# Nanobody variants against an Alistipes DUF1573 domain-containing protein

The target is a DUF1573 domain-containing protein from Alistipes.

Target sequence: MHGSTDTLRFGRLGSGEIAVLRFQLENTSAKPLVILSTQRSCGCISLDHDAQPLAPGQARTLEMTFDSRGEYGWQLKRMDLILSGARKPLRIFVEADIE

Starting nanobody, numbered sequentially along the chain: EVQLLESGGGEVQPGGSLRLSCAASGFTFSDSFLSWYRQAPGKQREWVSTIAPNDLTRYAESVKGRFTISRDNAKNTLYLQMSSLRAEDTAVYYCATAKDPSSGERSESFDYWGQGTLVTVKP

In silico complex, binder last:
Amino acid sequence: MHGSTDTLRFGRLGSGEIAVLRFQLENTSAKPLVILSTQRSCGCISLDHDAQPLAPGQARTLEMTFDSRGEYGWQLKRMDLILSGARKPLRIFVEADIE
Amino acid sequence: EVQLLESGGGEVQPGGSLRLSCAASGFTFSDSFLSWYRQAPGKQREWVSTIAPNDLTRYAESVKGRFTISRDNAKNTLYLQMSSLRAEDTAVYYCATAKDPSSGERSESFDYWGQGTLVTVKP
């Protein structure tokens, strides 16, 4: 599993803007990888995923959504992915500047 | 309950270097945005630099390339490494943090401040 730096940078958003960034989740292990659940620091971010296993060596494009309603200034939010066979979650930071 | 204590200020020649420290307690240091501000005599307090919980950093244009913000989560200590110092860097330097650990308002007044440490760059 690889998430180098693990920060998705949305850049400048107007308050009320809903933005989407795509990123890759790669299964570098020898076993199928499943996203069992997600845990987020804010309801303003969401990740659309399913329970389909990701085969060893395969990658899947995921979409992170940031809903900027009610947010202001420089923001750093956290999404933890609970993965099958992993002792600790994959932590993804989501960064934005809301004006 | 939140405590921030700056140290490391002093006098330095132009072009010199100085490292400031900010000892912190009373909050979850590793999950917080942490900032340095400065205030020269007779001037408004100005933002210098901020470090985010994932160690992403931002700098005021006037200090970019000369100052480096960092932190040691094991020691609950924030640092500002200053180099290529100039007379205009003379100020009282403050560390600060906000109540909301996920928000790092770059230019806004925040809830918790230290008492400051004086840096003087001699002409």

All structures and binding outcomes here are computed predictions, not measurements.

## 1. Arg58→Tyr

Arg58→Tyr replaces a charged CDR2 residue whose contacts are unknown, since the starting design cannot be placed reliably on the target. As modeled, the mutation impairs binding, and the starting design remains the current lead. The variant's placement is also uncertain, so no contact explains the decline.

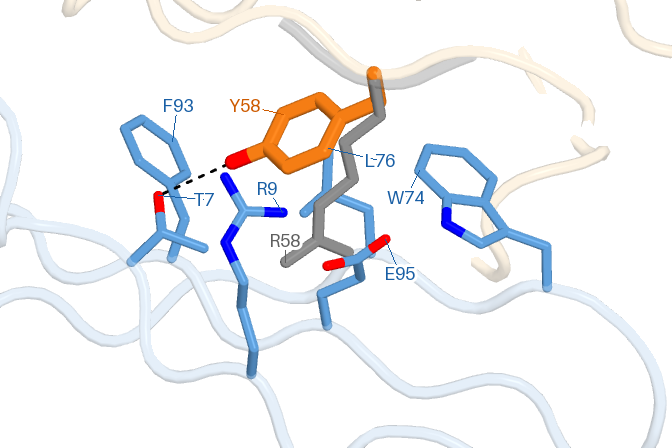
Arg58→Tyr near target Trp74 and Glu95, with the old binder laid onto the new pose, the old side chain gray, the new one orange and target residues blue. Throughout, dashed lines are the polar contacts of just the one model drawn; the description keeps to bonds found in a majority of the models.

## 2. Ala52→Phe and Leu56→Asp

Ala52→Phe adds bulk and Leu56→Asp adds charge to CDR2, at positions with no assigned partners. This variant is predicted to bind less tightly than the current lead and is set aside. It too lacks a dependable pose, leaving the cause open.

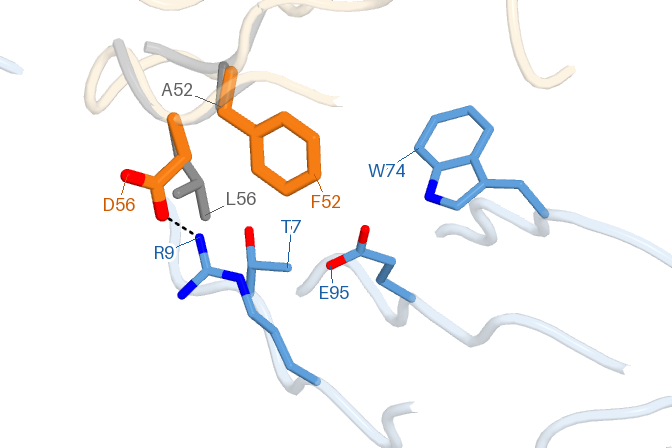
Ala52→Phe and Leu56→Asp near target Arg9, Trp74 and Glu95, with the old binder laid onto the new pose.

## 3. Gly104→Ala

Gly104→Ala adds a methyl group to a CDR3 residue with undefined contacts. The variant is kept as the current lead: its predicted binding is better. A defined complex emerges in which Ala104 rests against target Trp74 and their backbones hydrogen-bond. Alanine is less flexible than glycine and may steady the loop beside this target strand.

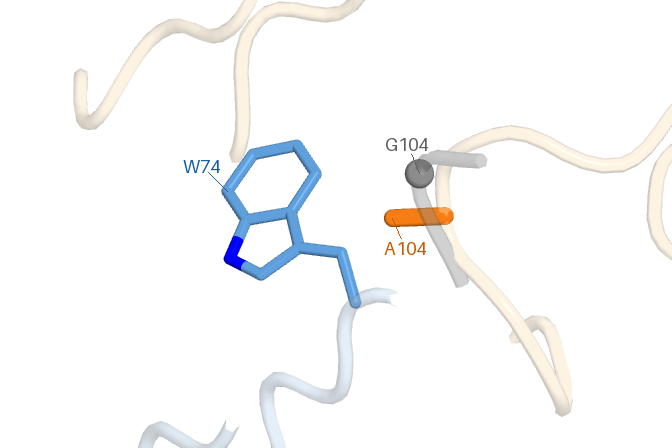
Gly104→Ala beside target Trp74.

## 4. Pro101→Tyr

Pro101→Tyr replaces a CDR3 proline that only grazes target Lys77. The predicted affinity trails that of the current lead, so proline stays.

Tyr101 lies against target Trp74 and makes backbone hydrogen bonds with Leu76 and Lys77, while binder Asp100 and Ser102 also engage that lysine. However, binder Asp100 loses its salt bridge to target Arg78, and binder Ser102 and Ala104 lose their backbone bonds to target Gln75 and Trp74, respectively. Proline probably holds the loop in a more useful shape.

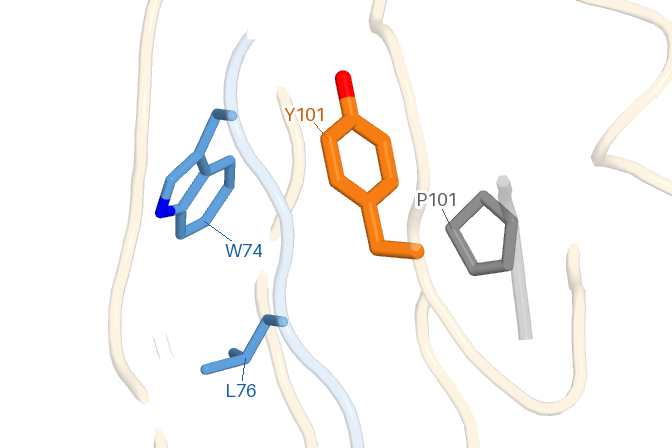
Pro101→Tyr with target Trp74 and Leu76.

## 5. Leu56→Ile

Leu56→Ile reshapes a CDR2 side chain that contacts target Trp74 and Glu95. The mutation is predicted to be affinity-neutral and is not adopted. Ile56 still meets Trp74 but no longer Glu95, which suggests that the latter contact contributes little.

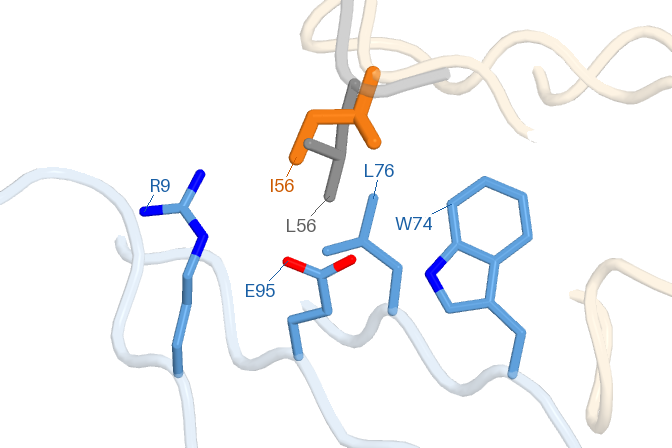
Leu56→Ile among target Arg9, Trp74, Leu76 and Glu95.

## 6. Arg58→Ser

Arg58→Ser removes a side chain that lies against target Trp74 and forms salt bridges with Glu95 and Asp97. In the model it severely impairs binding, and arginine is retained. The variant has no reliable placement, probably because serine offers neither the reach nor the charge to engage this acidic patch.

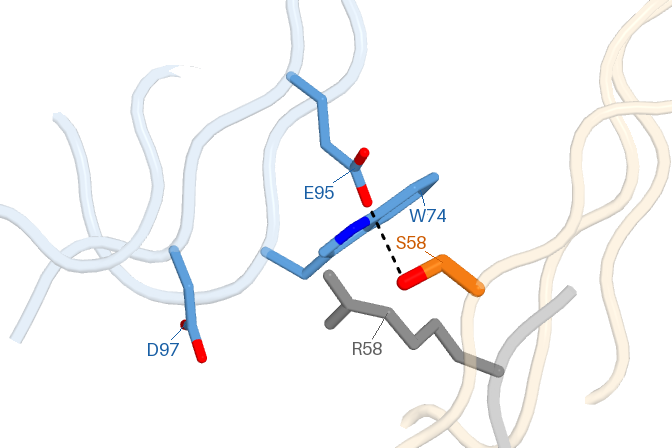
Arg58→Ser facing target Trp74, Glu95 and Asp97.

## 7. Asp31→Leu and Leu56→Tyr

Asp31→Leu replaces a CDR1 residue with a salt bridge to target Arg91 and a backbone hydrogen bond to Arg78, while Leu56→Tyr enlarges the residue touching target Trp74 and Glu95. The variant is expected to bind less tightly than the current lead and is not kept.

Tyr56 adds packing and a hydrogen bond with target Arg9, but Leu31 hardly reaches Arg78 or Arg91. Hydrogen bonds from binder Lys99 to target Arg78 and binder Glu105 to target Trp74 also disappear. Losing the acid may outweigh the gains, although neither mutation is tested alone.

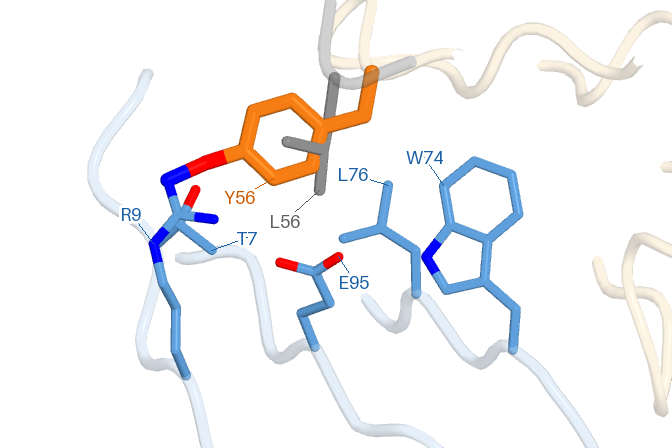
Leu56→Tyr near target Arg9, Trp74, Leu76 and Glu95.

## 8. Leu56→Asp, Thr57→Ala and Glu105→Leu

Leu56→Asp, Thr57→Ala and Glu105→Leu all alter neighbors of target Trp74: Leu56 packs against it, Thr57 brushes it, and CDR3 Glu105 both contacts it and hydrogen-bonds to its backbone. The variant is dropped: its modeled binding is worse.

The nanobody shifts, with Asp56 pairing with target Arg9 and binder Pro53 and Asn54 meeting target Leu76. Leu105 only skims target Tyr72 and Gln75, and binder Asp31 and Lys99 lose their backbone bonds to target Arg78. The new CDR2 contacts apparently fail to compensate.

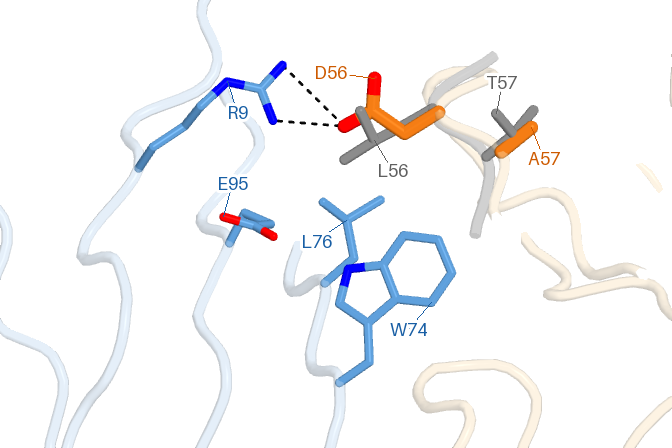
Leu56→Asp and Thr57→Ala with target Arg9, Trp74, Leu76 and Glu95.

## 9. Phe33→Tyr, Ala104→Leu and Glu105→Asp

Phe33→Tyr adds a hydroxyl to a CDR1 ring resting on target Leu76. Ala104→Leu and Glu105→Asp alter residues that touch target Trp74 and bond to its backbone. The predicted affinity far exceeds that of the current lead, which this variant replaces.

Tyr33 adds a hydrogen bond to the target Leu76 backbone. Leu104 keeps its backbone bond and spreads across target Trp74, Gln75 and Leu76, while Asp105 preserves the glutamate's interactions. Binder Trp47, Leu56 and Ser103 gain contacts with target Trp74, Leu76 and Gln75, respectively. Fuller coverage of this strand likely explains the gain, though no single mutation can be credited.

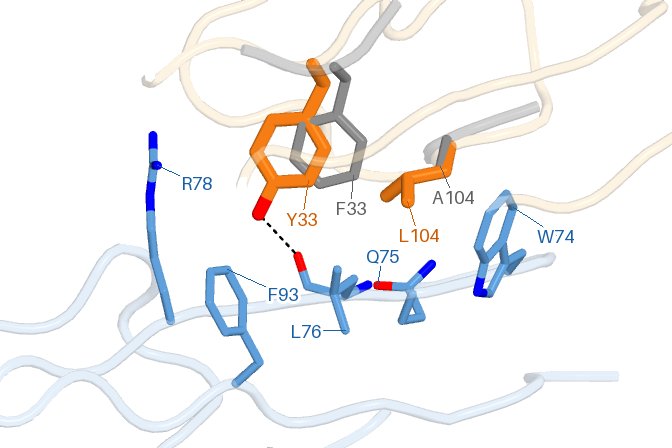
Ala104→Leu and Phe33→Tyr along target Trp74, Gln75 and Leu76.

## 10. Arg58→Met

Arg58→Met puts a long, neutral side chain where arginine meets target Trp74, Glu95 and Asp97. It is computed to be strongly affinity-reducing and is rejected. No well-defined complex remains, suggesting that length and hydrophobic surface cannot replace the salt bridges.

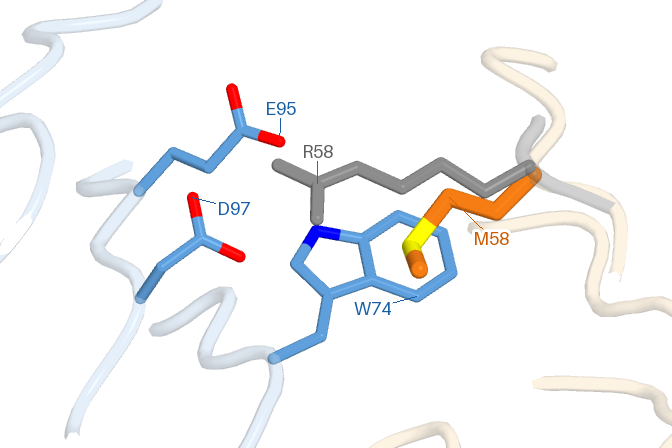
Arg58→Met, laid onto the earlier pose, with target Trp74, Glu95 and Asp97.

## 11. Asp100→Ser

Asp100→Ser neutralizes a CDR3 residue that touches target Ser41 and forms a salt bridge with Arg78. The modeled mutation appears to weaken binding, so aspartate stays. Ser100 makes only glancing contact with either partner, consistent with the charge pair being valuable.

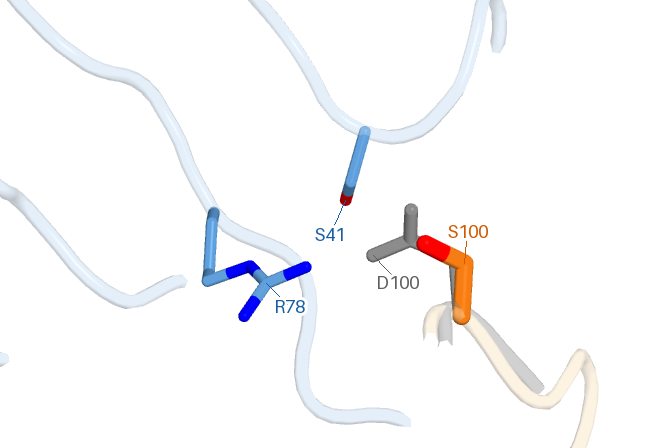
Asp100→Ser beside target Ser41 and Arg78.

## 12. Asp100→Trp

Asp100→Trp exchanges the same partner of target Ser41 and Arg78 for a large aromatic residue. This variant is predicted to bind far less tightly than the current lead and is discarded. Trp100 contacts both residues without a salt bridge. Target Arg78 also loses its salt bridge with binder Asp31 and its backbone bonds with binder Asp31 and Lys99, so the bulk seems to disrupt the surrounding network.

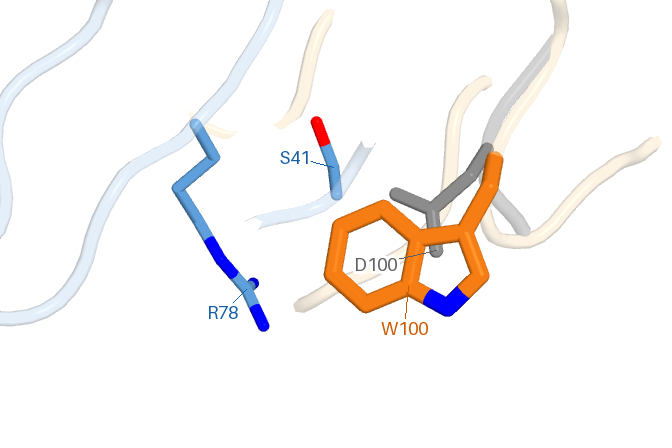
Asp100→Trp beside target Ser41 and Arg78.

## 13. Arg58→His

Arg58→His introduces a shorter, mostly uncharged side chain where arginine engages target Trp74, Glu95 and Asp97. The variant is dropped: its computed binding is much worse. His58 still packs against Trp74 but forms no salt bridges, which points to charge pairing as arginine's main contribution.

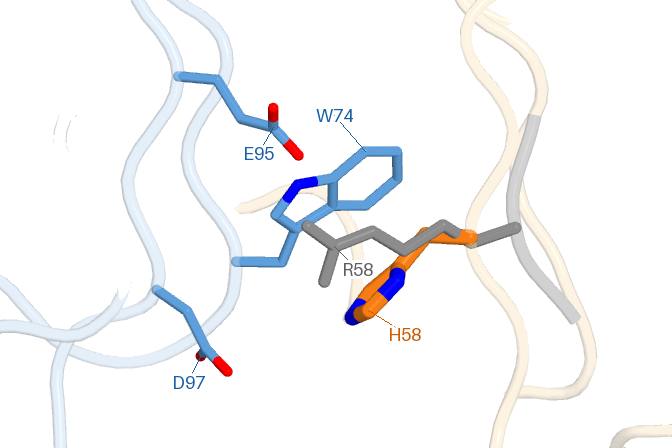
Arg58→His facing target Trp74, Glu95 and Asp97.

## 14. Arg58→Ser, Pro101→Ala and Arg106→Asp

Arg58→Ser removes the partner of target Trp74, Glu95 and Asp97, Pro101→Ala changes the residue grazing target Lys77, and Arg106→Asp reverses a CDR3 charge lying against target Tyr72. The expected affinity falls far below that of the current lead, which stands. The model finds no settled pose. Arg58→Ser had that effect alone in an earlier lead and may suffice here.

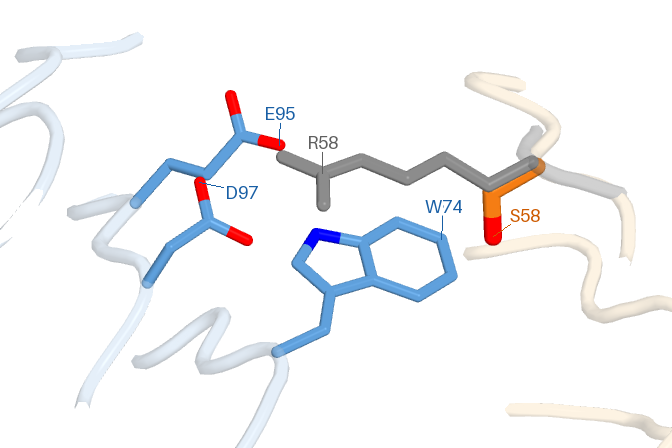
Arg58→Ser, laid onto the earlier pose, with target Trp74, Glu95 and Asp97.

## 15. Ala52→Ile, Asp100→Ile and Pro101→Ile

Ala52→Ile and Pro101→Ile replace residues in light contact with target Leu76 and Lys77, respectively, and Asp100→Ile removes an acid paired with target Arg78. The combination is predicted to be strongly affinity-reducing and is not adopted. Its contacts cannot be assigned, but the earlier single mutations suggest that losing Asp100 and Pro101 contributes.

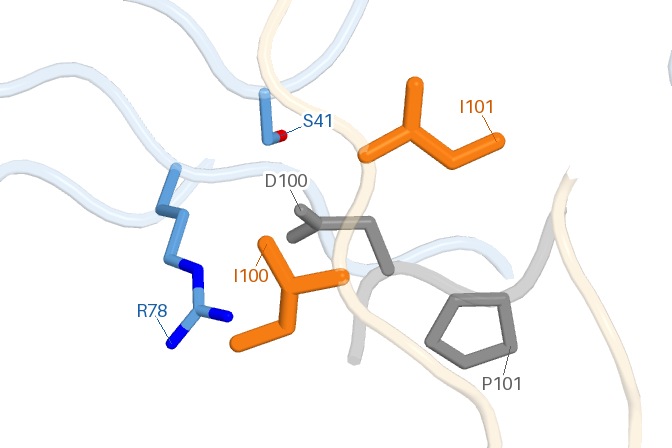
Asp100→Ile and Pro101→Ile, laid onto the earlier pose, with target Ser41 and Arg78.

## 16. Lys99→Arg and Asp105→Met

Lys99→Arg alters a CDR3 residue that makes a backbone hydrogen bond to target Arg78 despite their like charges. Asp105→Met replaces a residue bonded to the target Trp74 backbone. As modeled, the pair impairs binding, and the current lead is unchanged.

Arg99 behaves much like lysine. Met105 touches target Trp74 without the hydrogen bond, while binder Ser103 loses its bond to target Gln75 and binder Arg106 leaves target Tyr72. This implicates position 105, although its effect is not isolated.

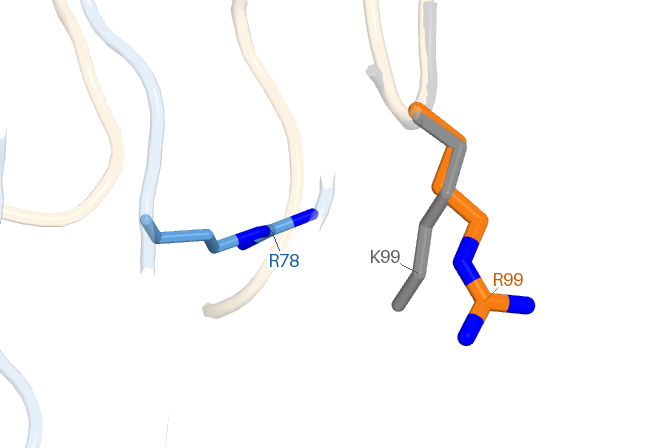
Lys99→Arg next to target Arg78.

## 17. Leu56→Ile and Phe110→Trp

Leu56→Ile changes a residue now touching target Trp74, Leu76 and Glu95, and Phe110→Trp enlarges a CDR3 residue with no persistent target contact. The variant is predicted to bind more tightly and becomes the current lead.

Ile56 retains only the packing against target Leu76, and Trp110 gains no lasting contact, so the contacts do not explain the improvement. Leu56→Ile alone was neutral in an earlier lead, and either its new surroundings or an indirect effect of Trp110 could be responsible.

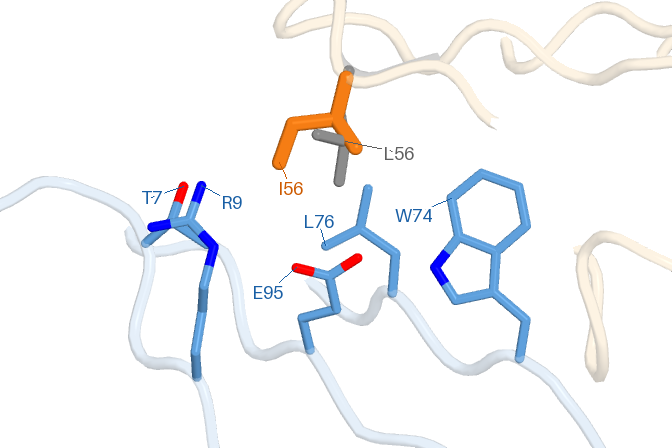
Leu56→Ile near target Trp74, Leu76 and Glu95.

## 18. Asn54→Tyr, Arg58→Trp and Asp105→Val

Asn54→Tyr enlarges a CDR2 residue resting on target Phe93, Arg58→Trp replaces the partner of target Trp74, Glu95 and Asp97, and Asp105→Val replaces the acid bonded to the target Trp74 backbone. The variant is dropped: its predicted binding is far worse. It cannot be positioned with confidence. Loss of Arg58 is a likely cause, though the other mutations may contribute.

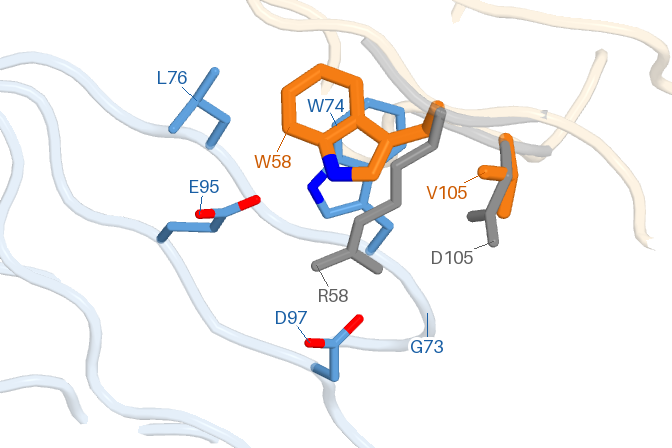
Arg58→Trp and Asp105→Val, laid onto the earlier pose, with target Trp74, Glu95 and Asp97.

## The final design and what the target favors

Variant 17 is the best design overall, with a confidently modeled interface and far better predicted binding than the start. It carries Phe33→Tyr, Leu56→Ile, Gly104→Leu (by way of alanine), Glu105→Asp and Phe110→Trp.

Final sequence: EVQLLESGGGEVQPGGSLRLSCAASGFTFSDSYLSWYRQAPGKQREWVSTIAPNDITRYAESVKGRFTISRDNAKNTLYLQMSSLRAEDTAVYYCATAKDPSSLDRSESWDYWGQGTLVTVKP

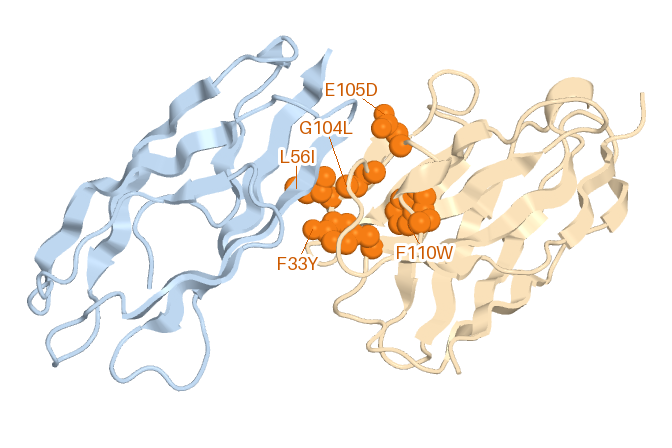
The final complex, with the target pale blue, the binder pale orange and side chains that differ from the start as orange spheres.

The predictions favor a binder that covers target Trp74 and Leu76 while hydrogen-bonding to their strand's backbone. In the best design, binder Tyr33, the aliphatic Leu104 and the acidic Asp105 do both, and Trp47, Thr50 and Ile56 add packing. Binder Pro53 and Asn54 extend the interface onto target Phe93.

They also favor complementary charges around that strand. Binder position 58 calls for arginine opposite target Glu95 and Asp97, as every replacement tried lowers predicted binding. Aspartate at binder position 100 suits target Arg78, and, on less direct evidence, aspartate at 31 suits target Arg78 and Arg91. Binder Pro101 is worth keeping despite its slight contact, probably for loop shape.

The predictions disfavor neutralizing position 58 or 100, and a bulky residue at 100 is especially costly. Hydrophobic residues at 105, and aspartate or tyrosine at 56, appear only in combinations with weaker predicted binding. Added contacts with target Arg9 or Lys77 bring no modeled benefit when existing bonds to Trp74 and Arg78 are lost.